# Edits to a minibinder against an Anaeromicrobium zinc-ribbon protein

The target is a zinc-ribbon domain-containing protein from Anaeromicrobium, or possibly one domain of it.

Target sequence: MDFLERFIDSIGRGTHTLSVKTDEVIELTEMKMNIRGIEEEIEEHKLYIGEIVYKYYTEEKAHMPTSEIKRRCMEIRRLERKLNMMKERMVRKRGFGYCKNCGEIIKKKQNYCPRCGNRALKY

Starting binder: GKKAEARREQAQLDADLEAELAALRAEKVKKQAEVRRKGAGMSPENLARALRRLELMVAMMEREMQHSNRVAKILAEVRGAN

Co-folded model of the target and the binder:
């Protein structure tokens, strides 16, 4: 809540920048939120798989739910394909890239990831 | 047994999430009104930008709450598994 109040206070003081460049920040934030949502779903499936396998090997008479694990693995693959498509659209439509090594967003004029130094892939 | 307890825990977690989301959405309405008041001198375009940024900030908070709920439900589901 504090950051909401600071944002609103900045509007009242006239110190917040609201311009056409704000539209680009809004679009980038929306894209990042959508991508993060898919990443969270993938993480959740992996969490289930890890926890249930750990339980199987550490608890007496625990059952390995093989069919559920398989279903979640297949869902992870579906989500990874969706994630890749979303990242490709972001690059094509907005001219941004992403680092396949660390996931950092790479601007149009950068040939290297500023976070990890790997060469950016251009589409 | 363990499945019934896990289902009750998951139902309680969903009820807790709904209460949190309802409270956040009520606060969002109050903050939207505040943005309109403090932004009365803005162009319509800039006011729309300010309201959109508020919407995104609240959406990020909702996503975090939903993610935490799903994590807690996964752990409850695993506890209920045989």
């Amino acid at each position: 809540m504090d950051f909401l109040e600071r944002f609103i206070d900045s509007i009242g003081r006239g110190t917040h920048t609201l311009s056409v460049k704000t539209d680009e920040v809004i679009e980038l934030t929306e894209m990042k939120m959508n991508i993060r949502g898919i990443e969270e779903e993938i993480e959740e499936h992996k969490l289930y798989i890890g926890e249930i396998v750990y339980k199987y090997y550490t608890e007496e008479k625990a059952h390995m739910p093989t069919s559920e694990i398989k279903r979640r693995c297949m869902e992870i693959r579906r989500l990874e394909r969706k994630l890749n498509m979303m990242k490709e659209r972001m690059v094509r439509k907005r001219g941004f890239g992403y680092c396949k090594n660390c996931g950092e967003i790479i601007k149009k004029k950068q040939n290297y990831c500023p976070r990890c130094g790997n060469r950016a892939l251009k589409y | 047994g363990k499945k019934a307890e896990a289902r009750r825990e998951q139902a309680q977690l969903d009820a807790d999430l709904e209460a949190e989301l309802a409270a956040l959405r009520a606060e969002k309405v109050k903050k939207q009104a505040e943005v309109r008041r403090k932004g009365a001198g803005m162009s319509p375009e800039n006011l729309a930008r300010a309201l959109r940024r508020l919407e995104l900030m609240v959406a990020m908070m909702e996503r975090e709450m939903q993610h935490s709920n799903r994590v807690a439900k996964i752990l409850a589901e695993v506890r209920g598994a045989n």

All structures and binding effects described here, however plausible, are computed rather than measured.

## 1. Met57Ser

The edit under evaluation is Met57Ser, and the variant is predicted to bind about as tightly as the reference, the starting design. In the binder's second helix, Met57 lies against target Phe3, Leu4 and Phe7, whereas serine only grazes the first two. This hydrophobic contact appears dispensable, but the edit offers no gain and is dropped.

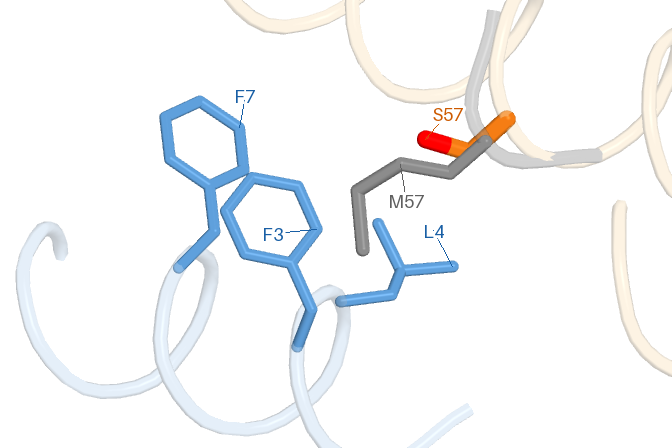
Met57Ser beside target Phe3, Leu4 and Phe7, with the old side chain in gray, the new in orange and target residues in blue. Here and below, any dashes link polar atoms that lie close in one sampled model; the text goes by what most predictions agree on, which may be fewer bonds.

## 2. Glu34Tyr + Ile74Val + Leu75Phe + Glu77Asp

Against the reference, this combination is predicted to bind more weakly. Tyr34 adds contact with target Gly12, Phe75 reaches target Leu47, and Asp77 hydrogen-bonds to target Tyr48. However, the shorter Val74 loses target Glu44, and the binder's first helix gives up contacts with target Met1 and Ile8. Those losses may outweigh the gains, though no edit is isolated.

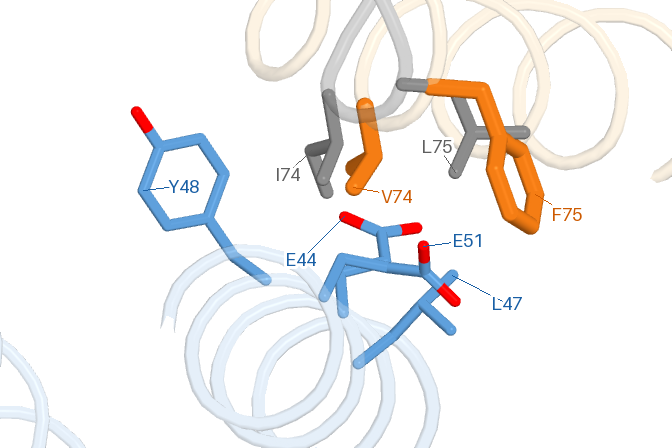
Ile74Val and Leu75Phe with target Glu44, Leu47, Tyr48 and Glu51.

## 3. Arg49Tyr + Met60Val + Arg63Val + Arg70Tyr

If tested, this variant should come out far behind the reference. The prediction yields no reliable placement on the target. In the reference, binder Arg49 forms a salt bridge with target Asp23, Arg63 lies against target Glu40, and Arg70 pairs with Glu40 and Glu44. Stripping positive charge from opposite these acids is a plausible cause, although Met60Val also shortens the side chain facing target Met33.

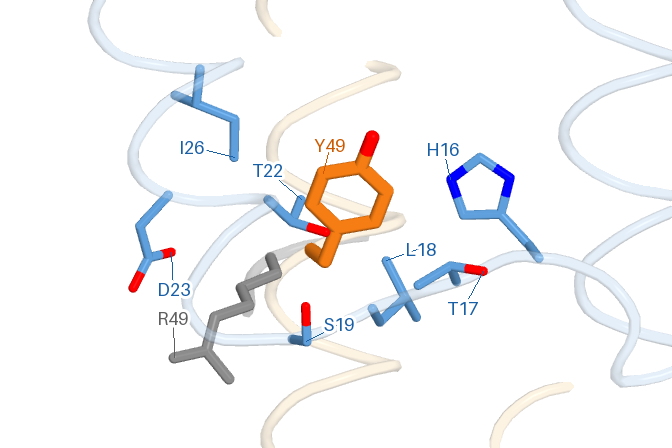
Arg49Tyr, laid onto the reference pose, with target Leu18, Ser19, Asp23 and Ile26.

## 4. Ala50Arg

In the Ala50Arg variant, predicted recognition of the target is far poorer. Binder Ala50 touches target Leu18, close to Phe7 and Ile11. Arginine finds no stable partner, and the binder settles in a different position. This hydrophobic patch probably cannot accommodate a long, charged side chain.

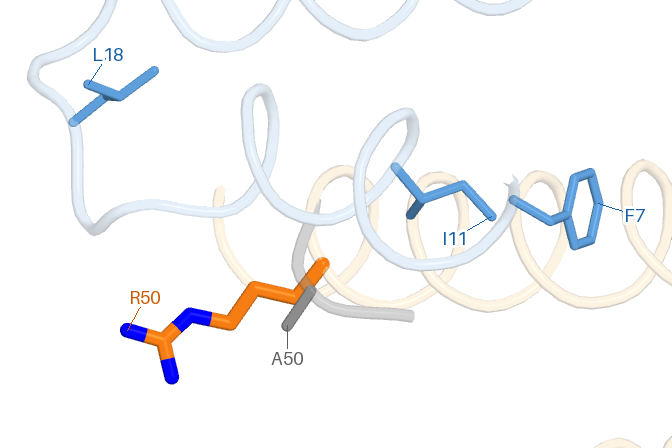
Ala50Arg with target Phe7, Ile11 and Leu18.

## 5. Glu34Lys + Val35Tyr + Lys38Arg + Arg49Met

These edits together give a binder predicted to be far looser than the reference. Its docking is too uncertain to show new contacts. Methionine cannot keep the salt bridge from binder Arg49 to target Asp23, and tyrosine may be too bulky where Val35 meets target Ile8 and Ile11. The changes at binder positions 34 and 38, both beside target Ile8, could also contribute.

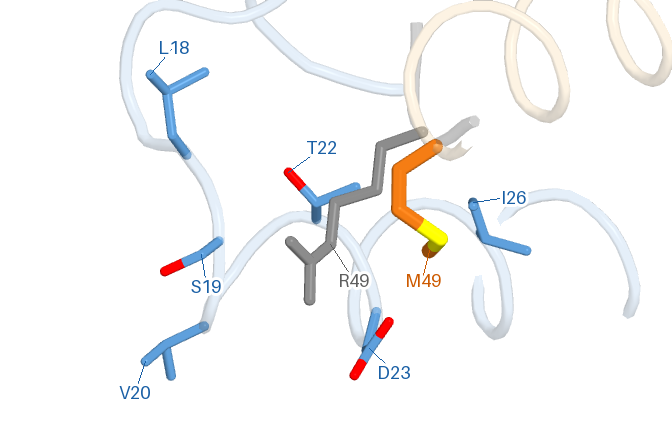
Arg49Met with target Leu18, Ser19, Asp23 and Ile26.

## 6. Ala50Leu

Ala50Leu and the reference are about equivalent in predicted affinity. Leucine keeps the contact with target Leu18 and extends to Phe7 and Ile11, while binder Met42 loses Ile11. The site evidently has room beyond alanine, suggesting that arginine's difficulty lies in its charge or greater length. The starting design remains the reference.

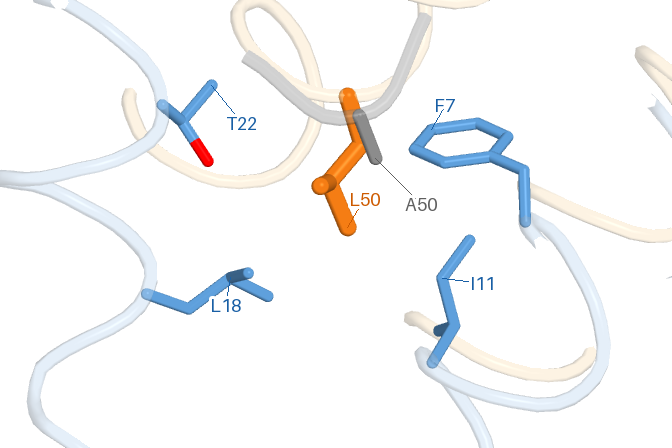
Ala50Leu with target Phe7, Ile11, Leu18 and Thr22.

## 7. His67Asp

His67Asp is expected to fall far behind the reference. Binder His67 rests against target Glu40 and Glu44 and hydrogen-bonds to the latter. Aspartate loses that bond and places a negative charge near both glutamates, so repulsion is a likely contributor.

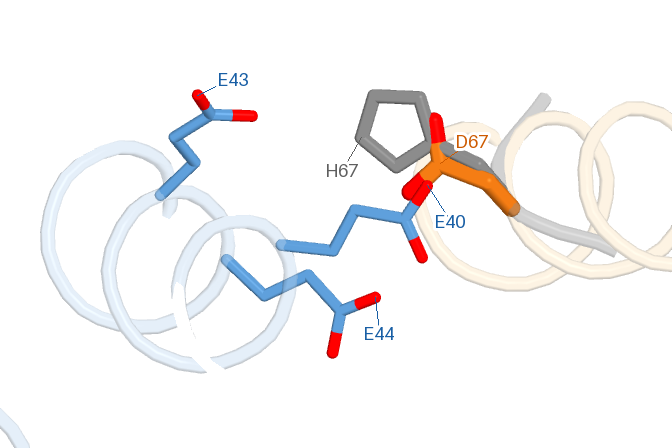
His67Asp with target Glu40, Glu43 and Glu44.

## 8. Val35Met + Arg49Thr + His67Gln + Ile74Trp

With these edits, modelled recognition of the target is far poorer. No dependable binding arrangement emerges. The binder again lacks a positive partner for target Asp23 and also loses the histidine bonded to target Glu44. Larger side chains at binder positions 35 and 74 may crowd target Ile8 and Tyr48, respectively, but these effects cannot be separated.

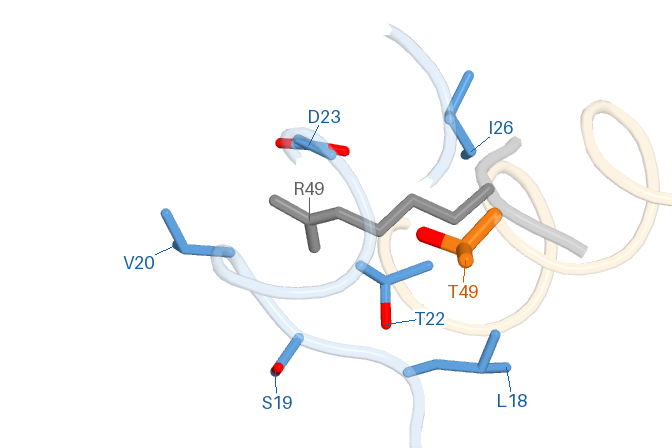
Arg49Thr, laid onto the reference pose, with target Leu18, Ser19, Asp23 and Ile26.

## 9. Met42Tyr + Arg53Val + Leu56Lys + Leu75Arg

This set yields a binder predicted to be about as tight as the reference. Tyr42, in the loop between the binder's helices, leaves target Ile11 and Leu18 and hydrogen-bonds to Asp9. Val53 lacks arginine's hydrogen bond to target His16 but gains contact with Ile11. Lys56 and Arg75 form salt bridges with target Glu30 and Glu51, respectively. Gains and losses seem to balance, and the edits are not retained.

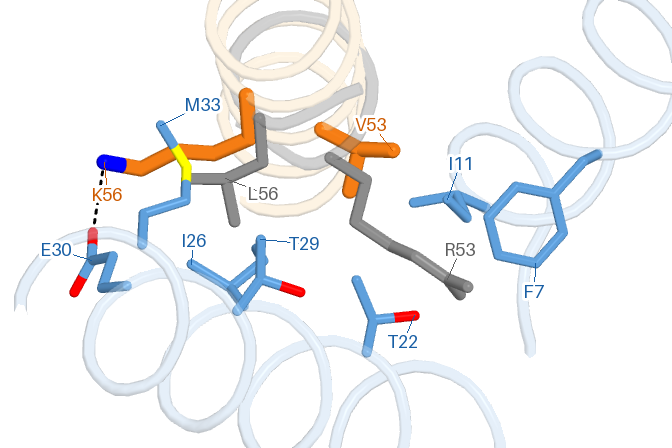
Arg53Val and Leu56Lys with target Phe7, Ile11, Ile26 and Glu30.

## 10. Lys38Gln + Arg49Lys + Leu75Asn + Ala81Gln

Compared with the reference, predicted binding is roughly equivalent. Lys49 preserves the salt bridge to target Asp23, unlike the uncharged replacements, which supports a role for positive charge here. Gln38 exchanges a salt bridge with target Asp9 for a hydrogen bond to the Gly12 backbone. Asn75 largely withdraws from target Glu51, while Gln81 hydrogen-bonds to target Tyr48. The reference is unchanged.

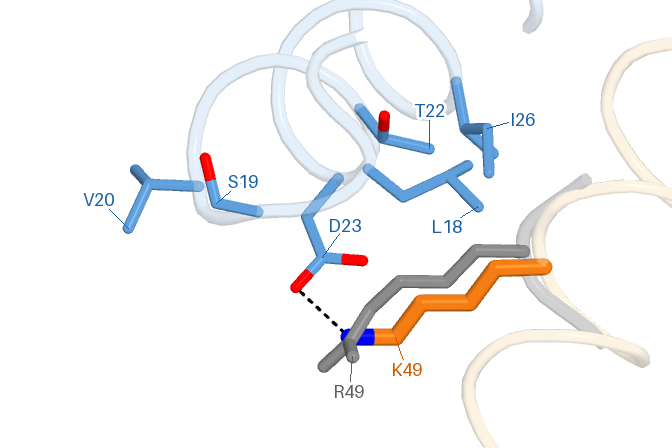
Arg49Lys with target Leu18, Ser19, Asp23 and Ile26.

## 11. Asn46Trp + Leu54Trp + Met57Ile + Met60Val

In a binding test, this variant should come out behind the reference. Trp46 loses asparagine's hydrogen bond to the target Leu18 backbone, and Trp54 makes no lasting contact. Ile57 moves from target Phe3 and Leu4 toward Ile11, while Val60 keeps target Met33 and gains Leu4. Since position 57 tolerates serine, its lost contacts are an unlikely sole explanation; the tryptophans may fit poorly.

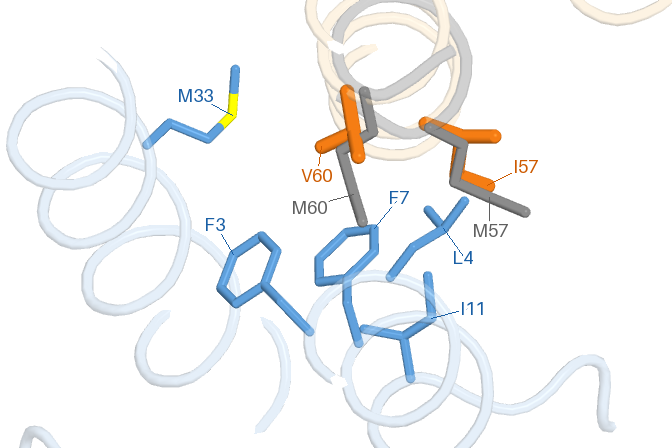
Met57Ile and Met60Val with target Phe3, Leu4, Phe7, Ile11 and Met33.

## 12. Lys38Ala

In the Lys38Ala variant, predicted recognition of the target is better. Lys38, in the binder's first helix, lies along target Ile8 and Gly12 and forms a salt bridge with Asp9. Alanine gives these up and touches target Ile11 in place of binder Val35. A small nonpolar residue may sit more easily against this surface, though the contacts alone do not explain the gain. This variant becomes the reference.

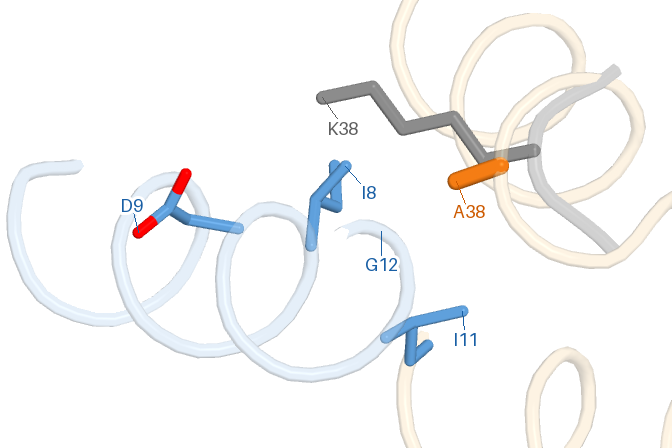
Lys38Ala with target Ile8, Asp9, Ile11 and Gly12.

## 13. Lys31Leu + Glu64Leu + Arg70Ile + Asn82Gln

Added to the Lys38Ala reference, these edits give a far looser binder in prediction. Leu31 gains target Leu4 but loses the salt bridge to Glu5, and Ile70 loses those to target Glu40 and Glu44. Gln82 lacks the backbone hydrogen bond to target His63. Leu64 removes a negative charge near target Glu40, but any relief is evidently insufficient. The lost salt bridges are the likeliest explanation.

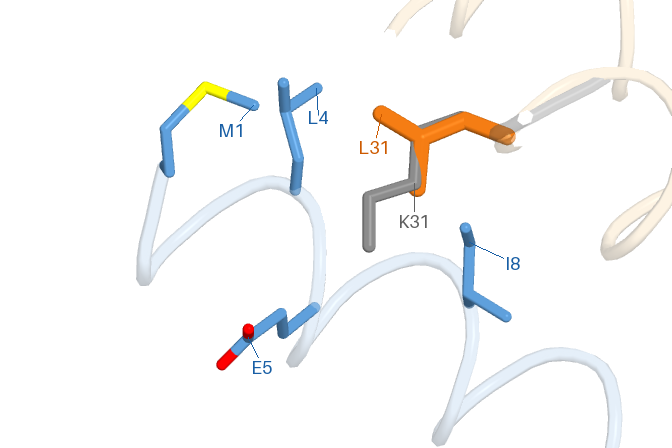
Lys31Leu with target Met1, Leu4, Glu5 and Ile8.

## 14. Leu24Arg + Arg53His + Leu54Ile + Leu56Ile

Relative to the reference, predicted binding is weaker. His53 loses the hydrogen bond to target His16 and only brushes Phe7 and Ile26, and Ile56 also retreats from Ile26. Ile54 gains contact with target Leu4, while binder position 24 stays peripheral. The tolerated Val53 of trial 9 still covers target Phe7 and Ile26, so lost nonpolar contact may matter more than the hydrogen bond.

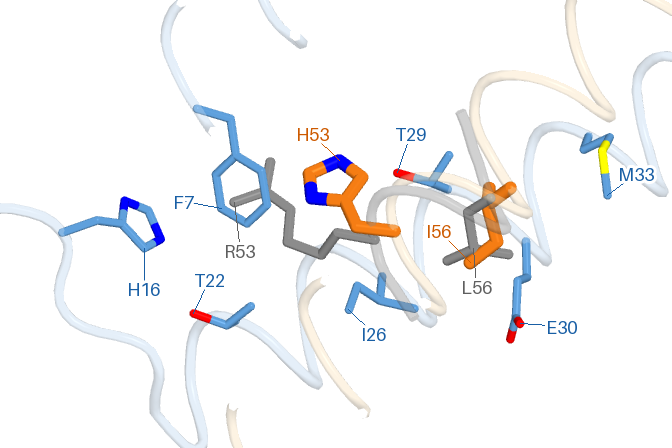
Leu56Ile and Arg53His with target Phe7, His16, Ile26, Thr29 and Glu30.

## 15. Met42Tyr + Arg63Gln + Val71Lys + Leu75Arg

This combination should come out ahead of the reference in predicted affinity. Tyr42 keeps target Ile11 and Leu18 and adds His16. Gln63 replaces a loosely engaged arginine and hydrogen-bonds to the target Met33 backbone, while binder Glu64 gains a salt bridge with target Arg36. Lys71 and Arg75 both lie against target Leu47, with charges that may suit the acidic surroundings.

No edit can be credited alone, and Tyr42 and Arg75 make different contacts in trial 9, where there is no gain. All four edits join Lys38Ala in the new reference.

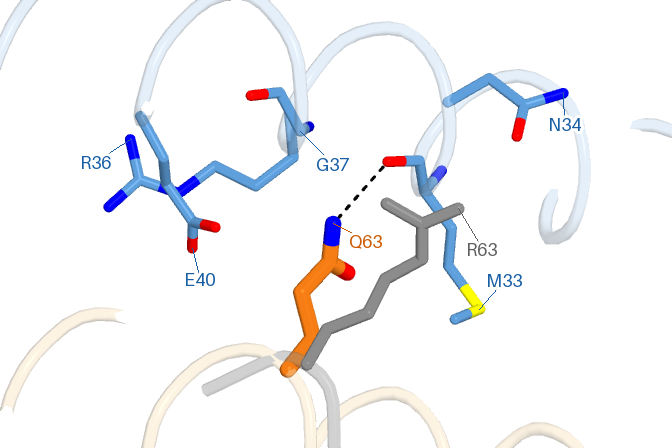
Arg63Gln with target Met33, Arg36, Gly37 and Glu40.

## 16. Asn46Asp

In the Asn46Asp variant, predicted recognition is essentially intact. Binder Asn46 touches target Leu18, whereas aspartate only skims Ser19. The contact seems to contribute little in this reference, and the edit is not adopted.

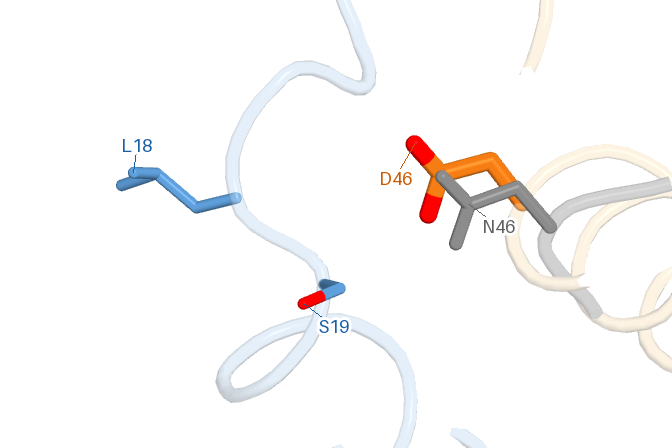
Asn46Asp with target Leu18 and Ser19.

## 17. Met60Gln

Met60Gln gives a binder predicted to hold the target about as tightly as the reference. Glutamine keeps methionine's contact with target Met33 and adds Thr29. Similar length may let it cover the same surface despite its polar tip. The reference keeps Met60.

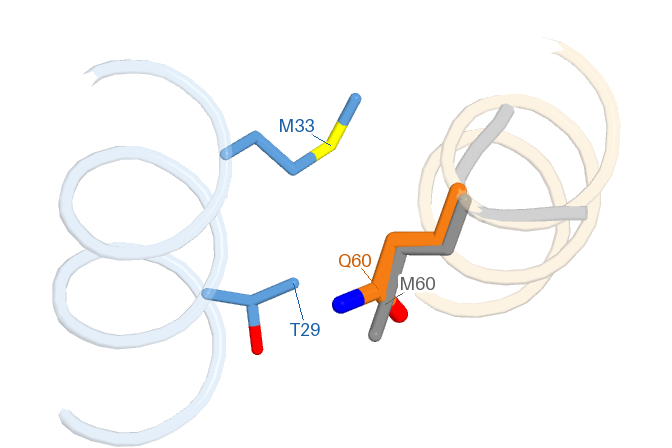
Met60Gln with target Thr29 and Met33.

## 18. Ala50Leu

Ala50Leu, set against the current reference, is about equivalent in predicted binding. Binder Ala50 now only grazes target Phe7 and Ile11, while leucine contacts both, along with Leu18. As in trial 6, fuller coverage brings no evident benefit, and alanine stays.

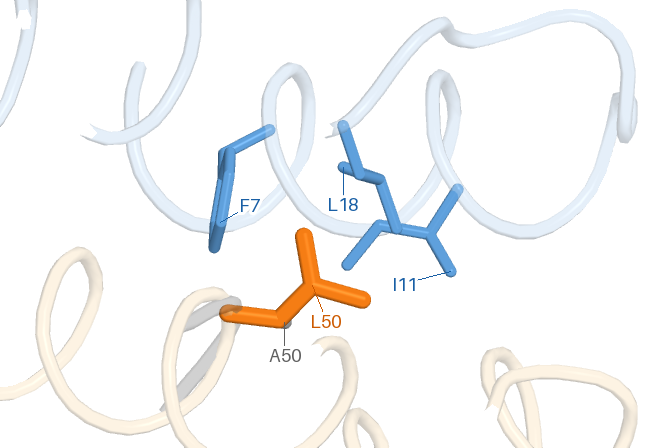
Ala50Leu with target Phe7, Ile11 and Leu18.

## Best design and what the predictions favor

The best design is that of trial 15, carrying Lys38Ala + Met42Tyr + Arg63Gln + Val71Lys + Leu75Arg. Its interface is modelled with confidence, and it is predicted to bind better than the starting design.

Final binder: GKKAEARREQAQLDADLEAELAALRAEKVKKQAEVRRAGAGYSPENLARALRRLELMVAMMEQEMQHSNRKAKIRAEVRGAN

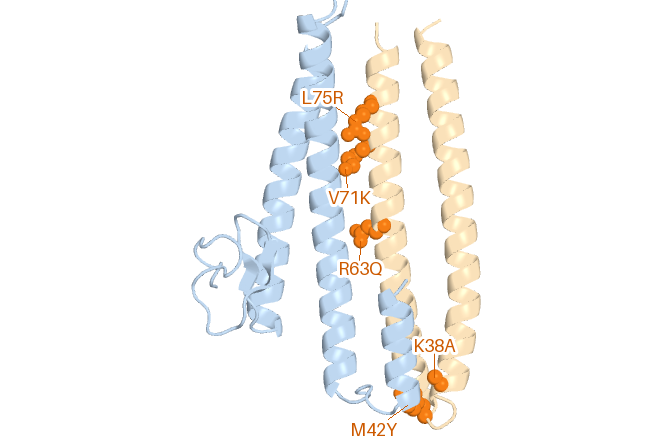
The final complex, with the target in pale blue, the binder in pale orange and side chains that differ from the start as orange spheres.

The predictions favor positive or hydrogen-bonding side chains opposite the target's acids: binder His67 and Arg70 at target Glu40 and Glu44, arginine or lysine at position 49 for target Asp23, and possibly Lys31 for target Glu5. Only position 67 is tested alone; the others are inferred from combined edits.

At the hydrophobic patch of target Phe7, Ile8, Ile11 and Leu18, the predictions favor alanine at binder position 38, alanine or leucine at 50, and a residue at 53 that covers target Phe7 and Ile26. Binder Val35 and Ile74, the latter against target Leu47 and Tyr48, are replaced only in variants that fare worse. Tyr42, Gln63, Lys71 and Arg75 are favored as a group, while binder positions 46, 57 and 60 accept the polar replacements tried singly.

The clearest changes to avoid are aspartate at binder position 67 and arginine at 50, followed by loss of positive charge at 49 or 70.